# Design review of a nanobody against a Streptomyces DUF2690 domain

The site on this Streptomyces DUF2690 domain-containing protein posed a mixed chemical problem. Its strands and loops placed charged side chains and exposed backbone beside proline, valine and aromatic residues, so a binder had to cover nonpolar surface while replacing the water around polar groups. All structures and binding effects described here were computed estimates and would need testing in the laboratory.

Target sequence: MGVVTAVAGALATVGADQLPKLFEDPPPGCPGAGCDGRSPKDSGCAYDATTWEPKEGNPVRIHLRYSKSCGAVWGRIVNGEPGDMVTLRVSGGAARSASIDYRHDKYTTMATVGPTFRVRLCAVPTTIPRRTVTWVKYCFEATEHVPWE

Starting nanobody sequence: QVQLVESGGGLVQAGGSLRLSCAASGRTISNYIMGWFRQAPGKEREIVGAINPDGDSTYYADSVRGRVTISRDYAQNTVYLQMNSLKPEDTAVYYCAARRNKPGSGYLTLGNVDYWGQGTQVTVSS

In silico complex, binder last:
């Protein structure tokens, strides 16, 4: 794709560093320990987040999200219903949880991690008697070595 | 590798109770999602309910909700289906089912069952 420069009239190839900064995403607002307990969206940590999910075909799914730049993980639950919950526990670190309160998804606040970590993420169905989807609580563990996407 | 044998079926009057057992052999089922299905004559096999490997989360079909309880005994490698307030509509062959737990797997369907029992007949007379 062509680029436009202020030096009009010359054929120029502009590197990313020469483009106006309005096309760059903002840097994360909280690296490291400053991310702990904060919203990943509000902190800008979702920008570089990668995802792990074992892809077992669950009707209600949970994602482990990881921002390397922020040094943080969080959980996200999708295709659920109000009362369905995602829980996250970092070994030697924080635990986080979030329940869907409206519509079909929710994410937790962040838990900080170092460059090596072990996390357990669980999906917990609502206790409301008439569930529309047939599933039971399940969990998985992950480390920094899982095949992040 | 895993064999499932149901027992406890029989004839019971409407309003009565019955407890089915599913004994597993070959391997411990402690890391399996376990469930019960049933098949009435001329009908497709349908889920009755399921229990996760840890035993702390269950699902029950609407047709039986409030009347059945699934539990498991890890020492005996056995899953139970306690049925109360039985109705003639509960007449069916009841099958134990096991799905090997994989990390991140939390549901049980006809299409994902790894091992089936042979079934036990439950007949509810009016």
């Amino acid at each position: 794709m062509g680029v436009v420069t202020a030096v009009a009239g010359a054929l120029a190839t502009v590197g990313a560093d020469q483009l106006p900064k309005l096309f760059e995403d903002p840097p994360p607002g909280c690296p490291g320990a400053g991310c702990d307990g904060r919203s990943p969206k509000d902190s800008g940590c979702a920008y570089d987040a990668t995802t792990w999910e074992p892809k077992e075909g669950n009707p209600v799914r949970i994602h482990l999200r990881y921002s390397k730049s922020c040094g943080a993980v969080w959980g996200r639950i999708v295709n659920g219903e109000p009362g369905d919950m995602v829980t996250l526990r970092v070994s030697g670190g924080a635990a986080r949880s979030a329940s869907i309160d409206y519509r079909h998804d929710k994410y937790t606040t962040m838990a900080t991690v170092g460059p090596t970590f072990r996390v357990r993420l669980c999906a917990v169905p609502t206790t409301i008697p008439r569930r529309t989807v047939t599933w039971v609580k399940y969990c998985f563990e992950a480390t920094e070595h899982v095949p992040w996407e | 590798q895993v064999q499932l044998v149901e027992s406890g079926g029989g004839l019971v009057q409407a309003g009565g109770s019955l407890r089915l057992s599913c004994a597993a052999s070959g391997r411990t089922i402690s890391n399996y999602i376990m469930g019960w299905f049933r098949q009435a004559p001329g009908k497709e096999r349908e889920i009755v309910g399921a229990i996760n490997p840890d035993g702390d989360s269950t699902y029950y079909a609407d047709s039986v909700r409030g009347r059945v309880t699934i539990s498991r005994d890890y020492a005996q490698n056995t899953v139970y289906l306690q049925m109360n307030s039985l109705k003639p509509e509960d007449t069916a062959v009841y099958y134990c089912a096991a799905r090997r737990n994989k990390p991140g797997s939390g549901y049980l369907t006809l299409g994902n069952v790894d091992y089936w029992g042979q079934g036990t007949q439950v007949t509810v007379s009016s």

Residues are numbered sequentially along each chain, without an antibody scheme. In the starting model, the nanobody's CDR2 lay against target V136 and K137, while CDR3 met target E56 to P59 and the backbone of V136 and C139. Every edit was made in the binder and judged against the current lead, initially this starting design.

1. The CDR3 edits G104I, S105G and G106E together ranked far lower than the starting design. Both glycines had hydrogen-bonded through their backbones to target N58, with G104 also pairing with target C139 and G106 with target V136. The variant had no reliable pose. Side chains may have crowded this close approach, although the loss of S105, which lay against target E56, could also have mattered.

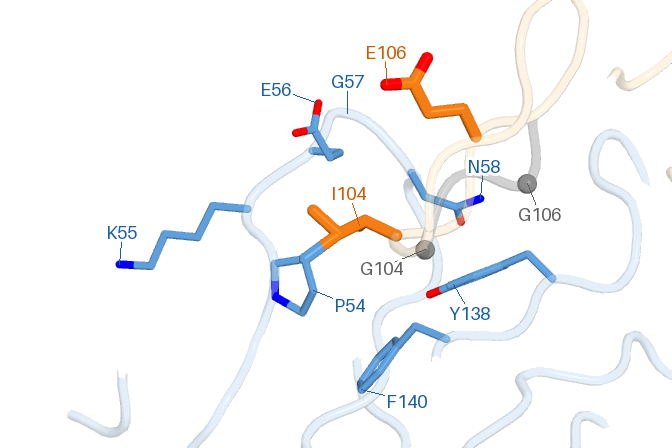
Binder edits G104I and G106E near target E56, N58 and Y138, with old side chains gray, new ones orange and target residues blue. Each close-up shows one of several predicted models, with close polar atoms joined by dashes; the text goes by what most predictions agree on, which may be fewer bonds.

2. Combining S57A in CDR2 with G104A and S105E in CDR3 brought a large predicted loss. Binder S57 had rested on target V136 and K137 and hydrogen-bonded to the K137 backbone. Alanine removed its hydroxyl, while the other edits added a methyl group at a backbone contact and an acid beside target E56. No dependable pose emerged to separate these liabilities.

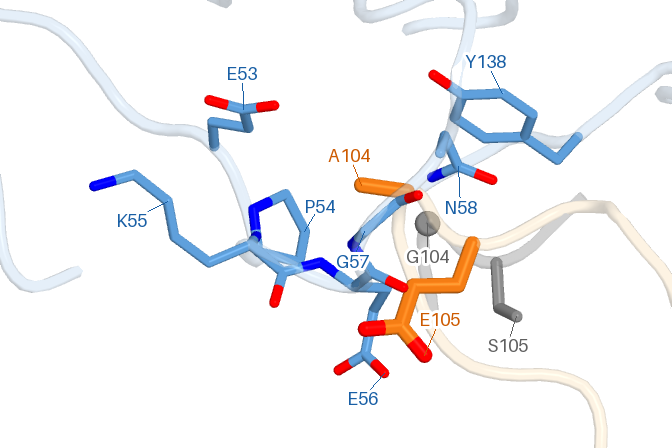
Binder edits G104A and S105E laid onto the earlier pose, near target P54, E56 and N58.

3. With N101P, S105A and L110R, all in CDR3, the design outperformed the start in silico and became the current lead. Positions 101 and 110 had no stable target contact before or after, and A105 only grazed target E56, N58 and Y138. Binder R99 gained a salt bridge with target E56. Binder Y59 and R65 lost contact with target R131 and P129, respectively, and binder Y107 lost its hydrogen bond to the target E56 backbone. A reshaped loop may have brought the opposite charges together, but no single edit could be credited.

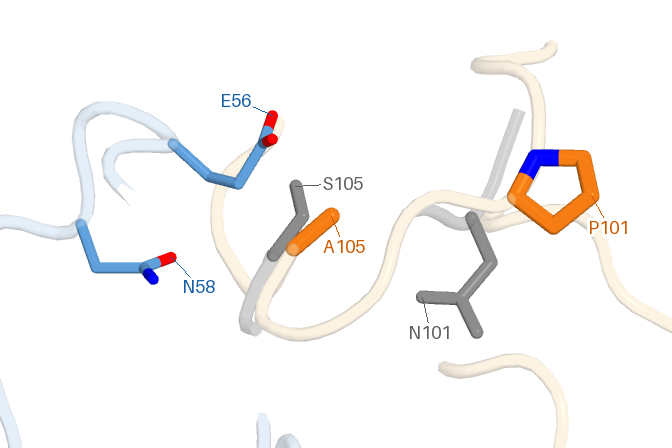
Binder edits S105A and N101P, with target E56 and N58.

4. The calculation strongly disfavored N52W and D56E in CDR2 combined with G104Y. Binder N52 had touched target V136 and hydrogen-bonded to the backbone of target K137, whose side chain formed a salt bridge with binder D56. Glutamate preserved that charge, but the aromatic rings added bulk where small residues had sat. Crowding was only an inference, since the variant could not be placed with confidence.

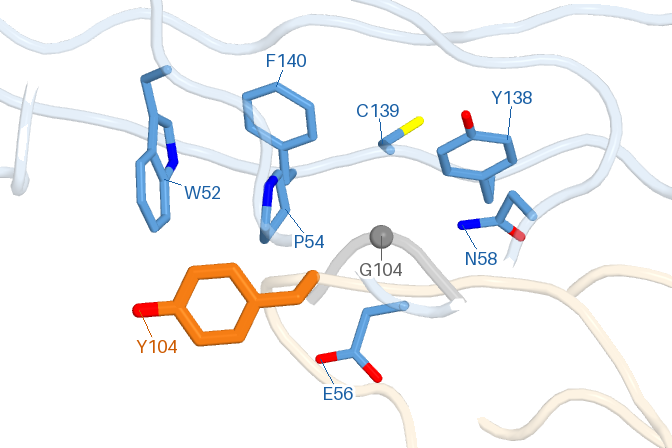
Binder edit G104Y near target P54, E56, Y138 and F140.

5. D56Y with G104N was predicted to impair binding severely. Tyrosine removed the acid paired with target K137, and asparagine put a side chain where the binder backbone met target N58 and C139. Either change might have explained the lack of a credible pose.

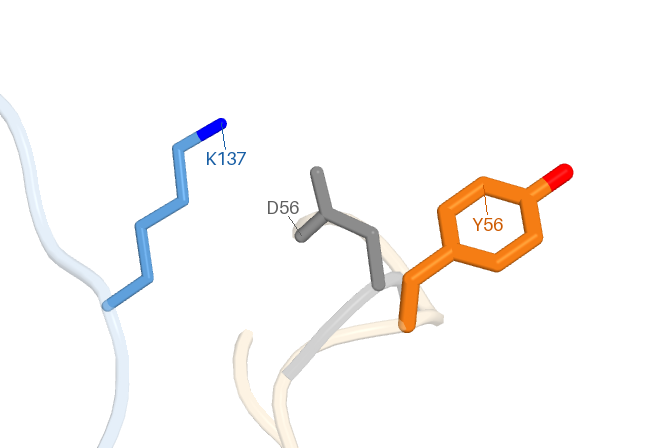
Binder edit D56Y laid onto the earlier pose, beside target K137.

6. A variant carrying S57T, K102D and Y107R underperformed badly in silico. Binder K102 had lain against target E56, so aspartate risked charge repulsion. Arginine replaced a ring that covered target G57, N58 and P59, and threonine added a branch beside target V136 and K137. The pose was too uncertain to apportion the loss.

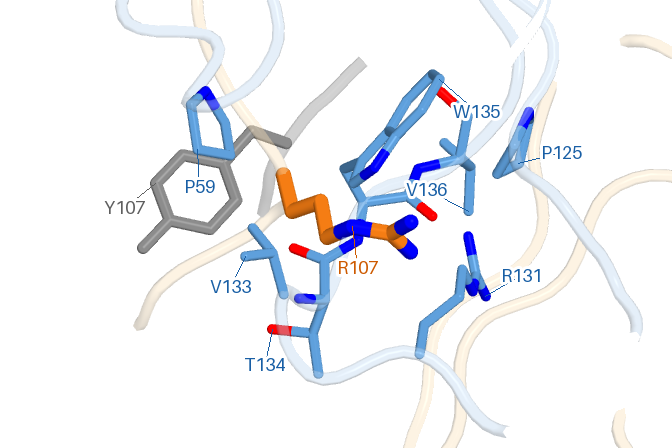
Binder edit Y107R laid onto the earlier pose, near target P59, R131 and W135.

7. K102S alone gave a predicted gain and was carried forward. Lysine had touched target E56 without forming a salt bridge, whereas serine hydrogen-bonded to it. Binder Y107 also recovered its bond to the backbone of that glutamate. With binder R99 already supplying a countercharge, a short hydroxyl side chain apparently served better than a long, flexible cation.

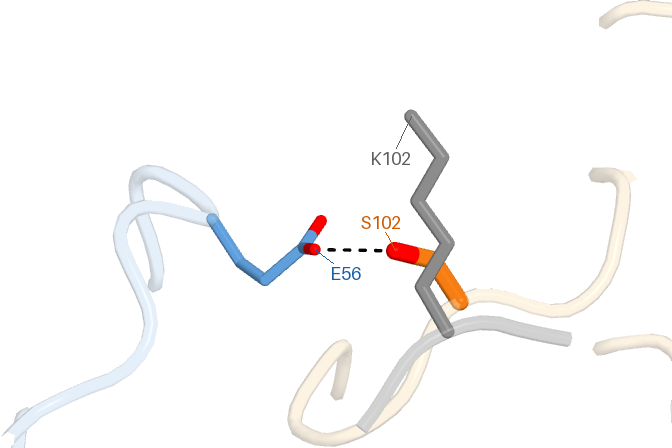
Binder edit K102S beside target E56.

8. S30R in CDR1 left the ranking about the same, and the current lead stayed. Neither serine nor arginine engaged the target consistently. Binder Y59 picked up contact with target V133, without an evident predicted benefit.

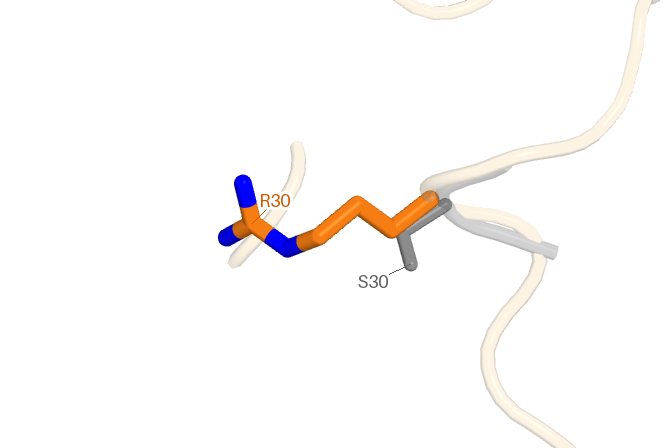
Binder edit S30R, with no target residue close enough to be drawn.

9. The CDR2 pair D54Y and S57L ranked far below the current lead. Binder D54 had only skimmed target R120, but tyrosine removed a negative charge near that cation. Leucine replaced the small polar S57 with nonpolar bulk against target V136 and K137. These were possible causes only, as no trustworthy pose resulted.

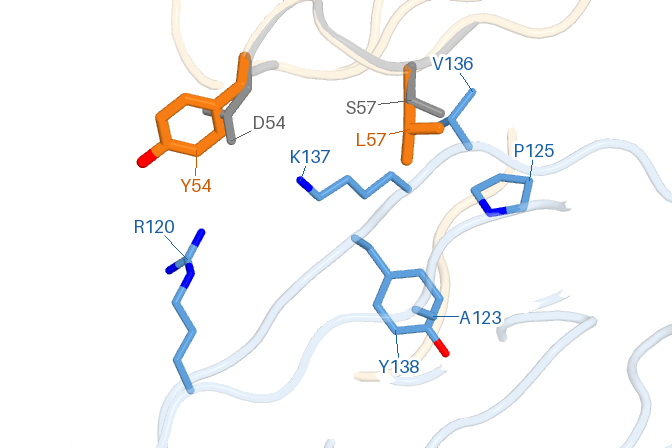
Binder edits D54Y and S57L laid onto the earlier pose, near target R120, V136 and K137.

10. A steep predicted loss followed S57E, S102L and P103S. Leucine could not keep the hydroxyl bond from binder S102 to target E56, and glutamate was much longer than the serine beside target K137. Binder P103 had only brushed target P54, E56 and C139, but may have stiffened CDR3. The variant's placement remained unresolved.

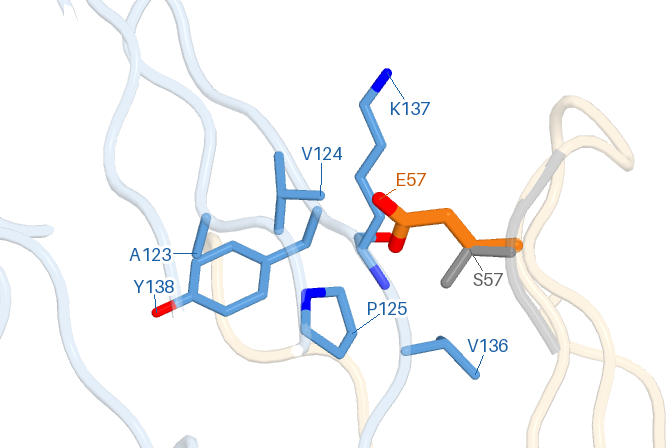
Binder edit S57E laid onto the earlier pose, near target P125, V136 and K137.

11. G106L with Y107T was heavily disfavored by the calculation. Leucine added bulk where binder G106 bonded to target N58 and V136. Threonine removed a tyrosine that had contacted target G57, N58, P59 and W135 and hydrogen-bonded to the backbone of target E56 and G57. Without a reliable pose, this step alone could not distinguish the two effects.

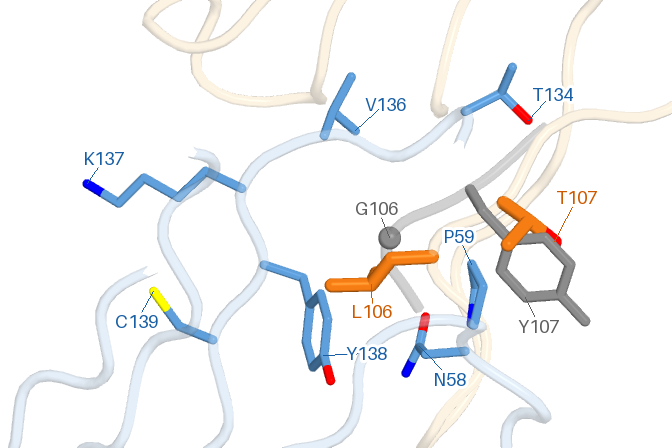
Binder edits Y107T and G106L laid onto the earlier pose, near target N58, P59 and V136.

12. Pairing D54E with Y107T was predicted to improve binding, and both edits entered the current lead. Binder E54 formed a salt bridge with target R120, presumably because it reached farther than aspartate. T107 kept only the contact with target P59. Binder N52 and T58 lost hydrogen bonds to target K137 and R131, respectively, and binder A105 drew away from target E56. The new charge pair plausibly outweighed these losses, though neither edit was tested alone. The tolerance of threonine here pointed to G106L as the likelier problem in step 11.

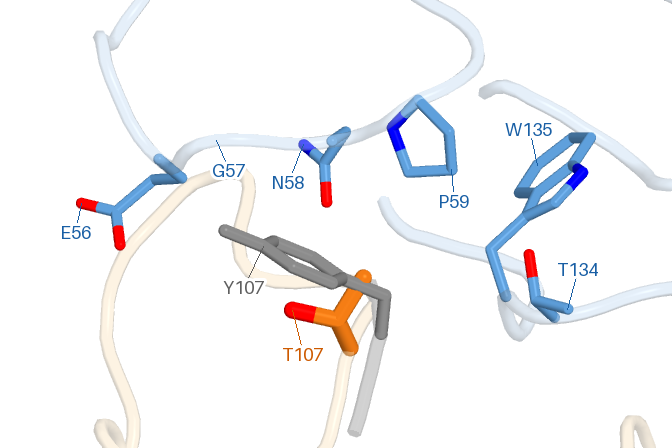
Binder edit Y107T near target N58, P59 and W135.

13. G104N plus T107N ranked much lower. Binder N104 touched target P54 and E56 and retained the backbone bond to target N58, but the pairing with target C139 disappeared. Binder N107 contacted target P59 and W135, and binder N52 regained its bond to the target K137 backbone. Those additions did not compensate, suggesting that the C139 pairing mattered more than extra contact.

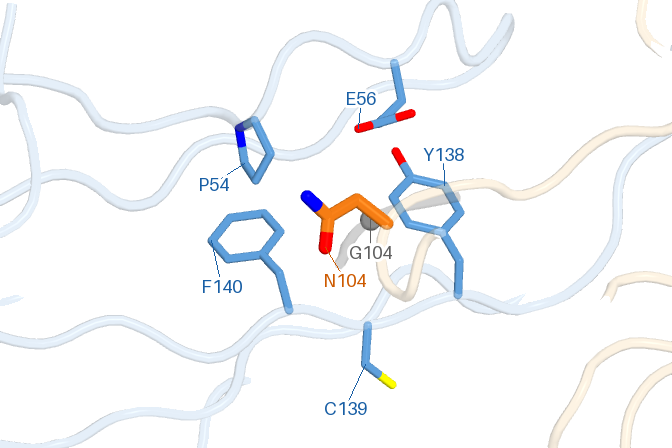
Binder edit G104N near target P54, E56 and C139.

14. N52Y and G106R together underperformed by a wide margin in silico. The nanobody adopted a different pose, with binder Y52 against target Y47 instead of V136. Binder R106 gave up the glycine's bonds to target N58 and V136. It instead touched target P26, Y47 and D48, forming a salt bridge with D48 and a hydrogen bond to the P27 backbone. The larger side chains probably did not fit the original arrangement.

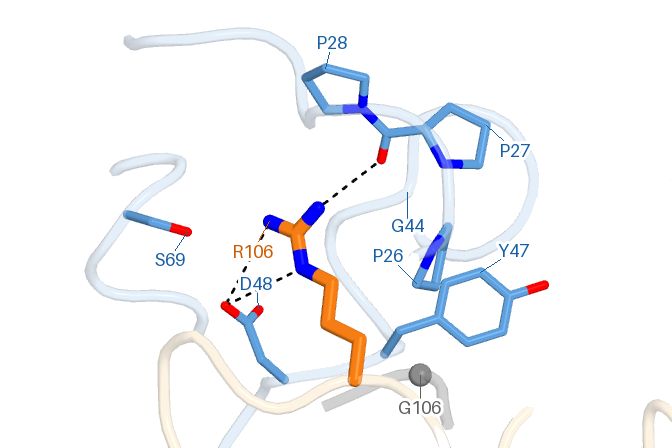
Binder edit G106R near target P26, Y47 and D48, with the old binder laid onto the new pose.

15. The CDR3 edits P103F and A105V produced a large predicted loss. Like proline, phenylalanine only grazed target P54, E56, C139 and F140, while valine settled against target E56. Binder S57 lost contact with target V136, although binder T58 and Y59 gained hydrogen bonds to target R131 and T134, respectively. The contacts did not explain so large a drop, and altered loop shape remained a conjecture.

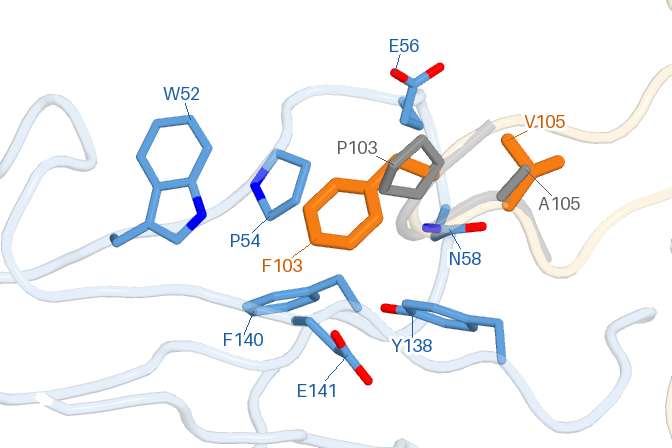
Binder edits P103F and A105V near target P54, E56 and F140.

The best design overall came from step 12 and carried D54E, N101P, K102S, S105A, Y107T and L110R. It ranked far above the start, and its interface was predicted with confidence.

Final nanobody sequence: QVQLVESGGGLVQAGGSLRLSCAASGRTISNYIMGWFRQAPGKEREIVGAINPEGDSTYYADSVRGRVTISRDYAQNTVYLQMNSLKPEDTAVYYCAARRPSPGAGTLTRGNVDYWGQGTQVTVSS

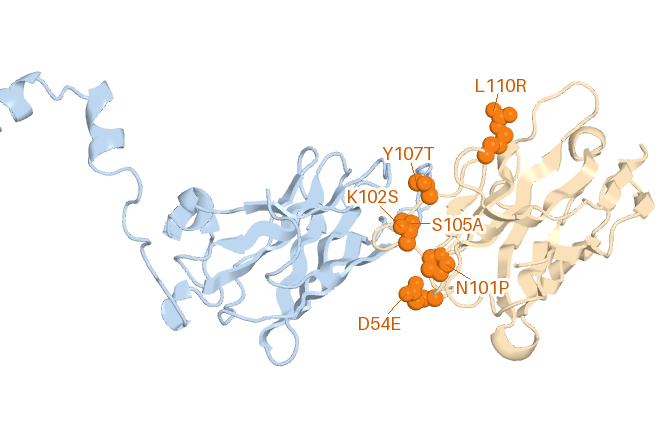
The whole final complex, with the target pale blue, the binder pale orange and side chains that differ from the start shown as orange spheres.

For this target, the predictions favored close backbone contact flanked by matched charges. Binder G104 and G106 bonded to target N58, C139 and V136, and every variant replacing either glycine ranked far lower, although always with other edits present. The favored charge pairs were binder E54 with target R120, binder D56 with target K137, and binder R99 with target E56, supported by a hydroxyl at binder position 102. Small polar residues at binder positions 52 and 57 suited target V136 and K137, while binder Y59 covered target V133 to V136. Threonine sufficed at binder position 107, against target P59.

The calculations argued against combinations that put side chains at binder positions 104 or 106, replaced S57, removed the acids or added bulk at positions 52, 103 or 105. Positioning a polar group well appeared more useful than enlarging side chains to touch more of the target.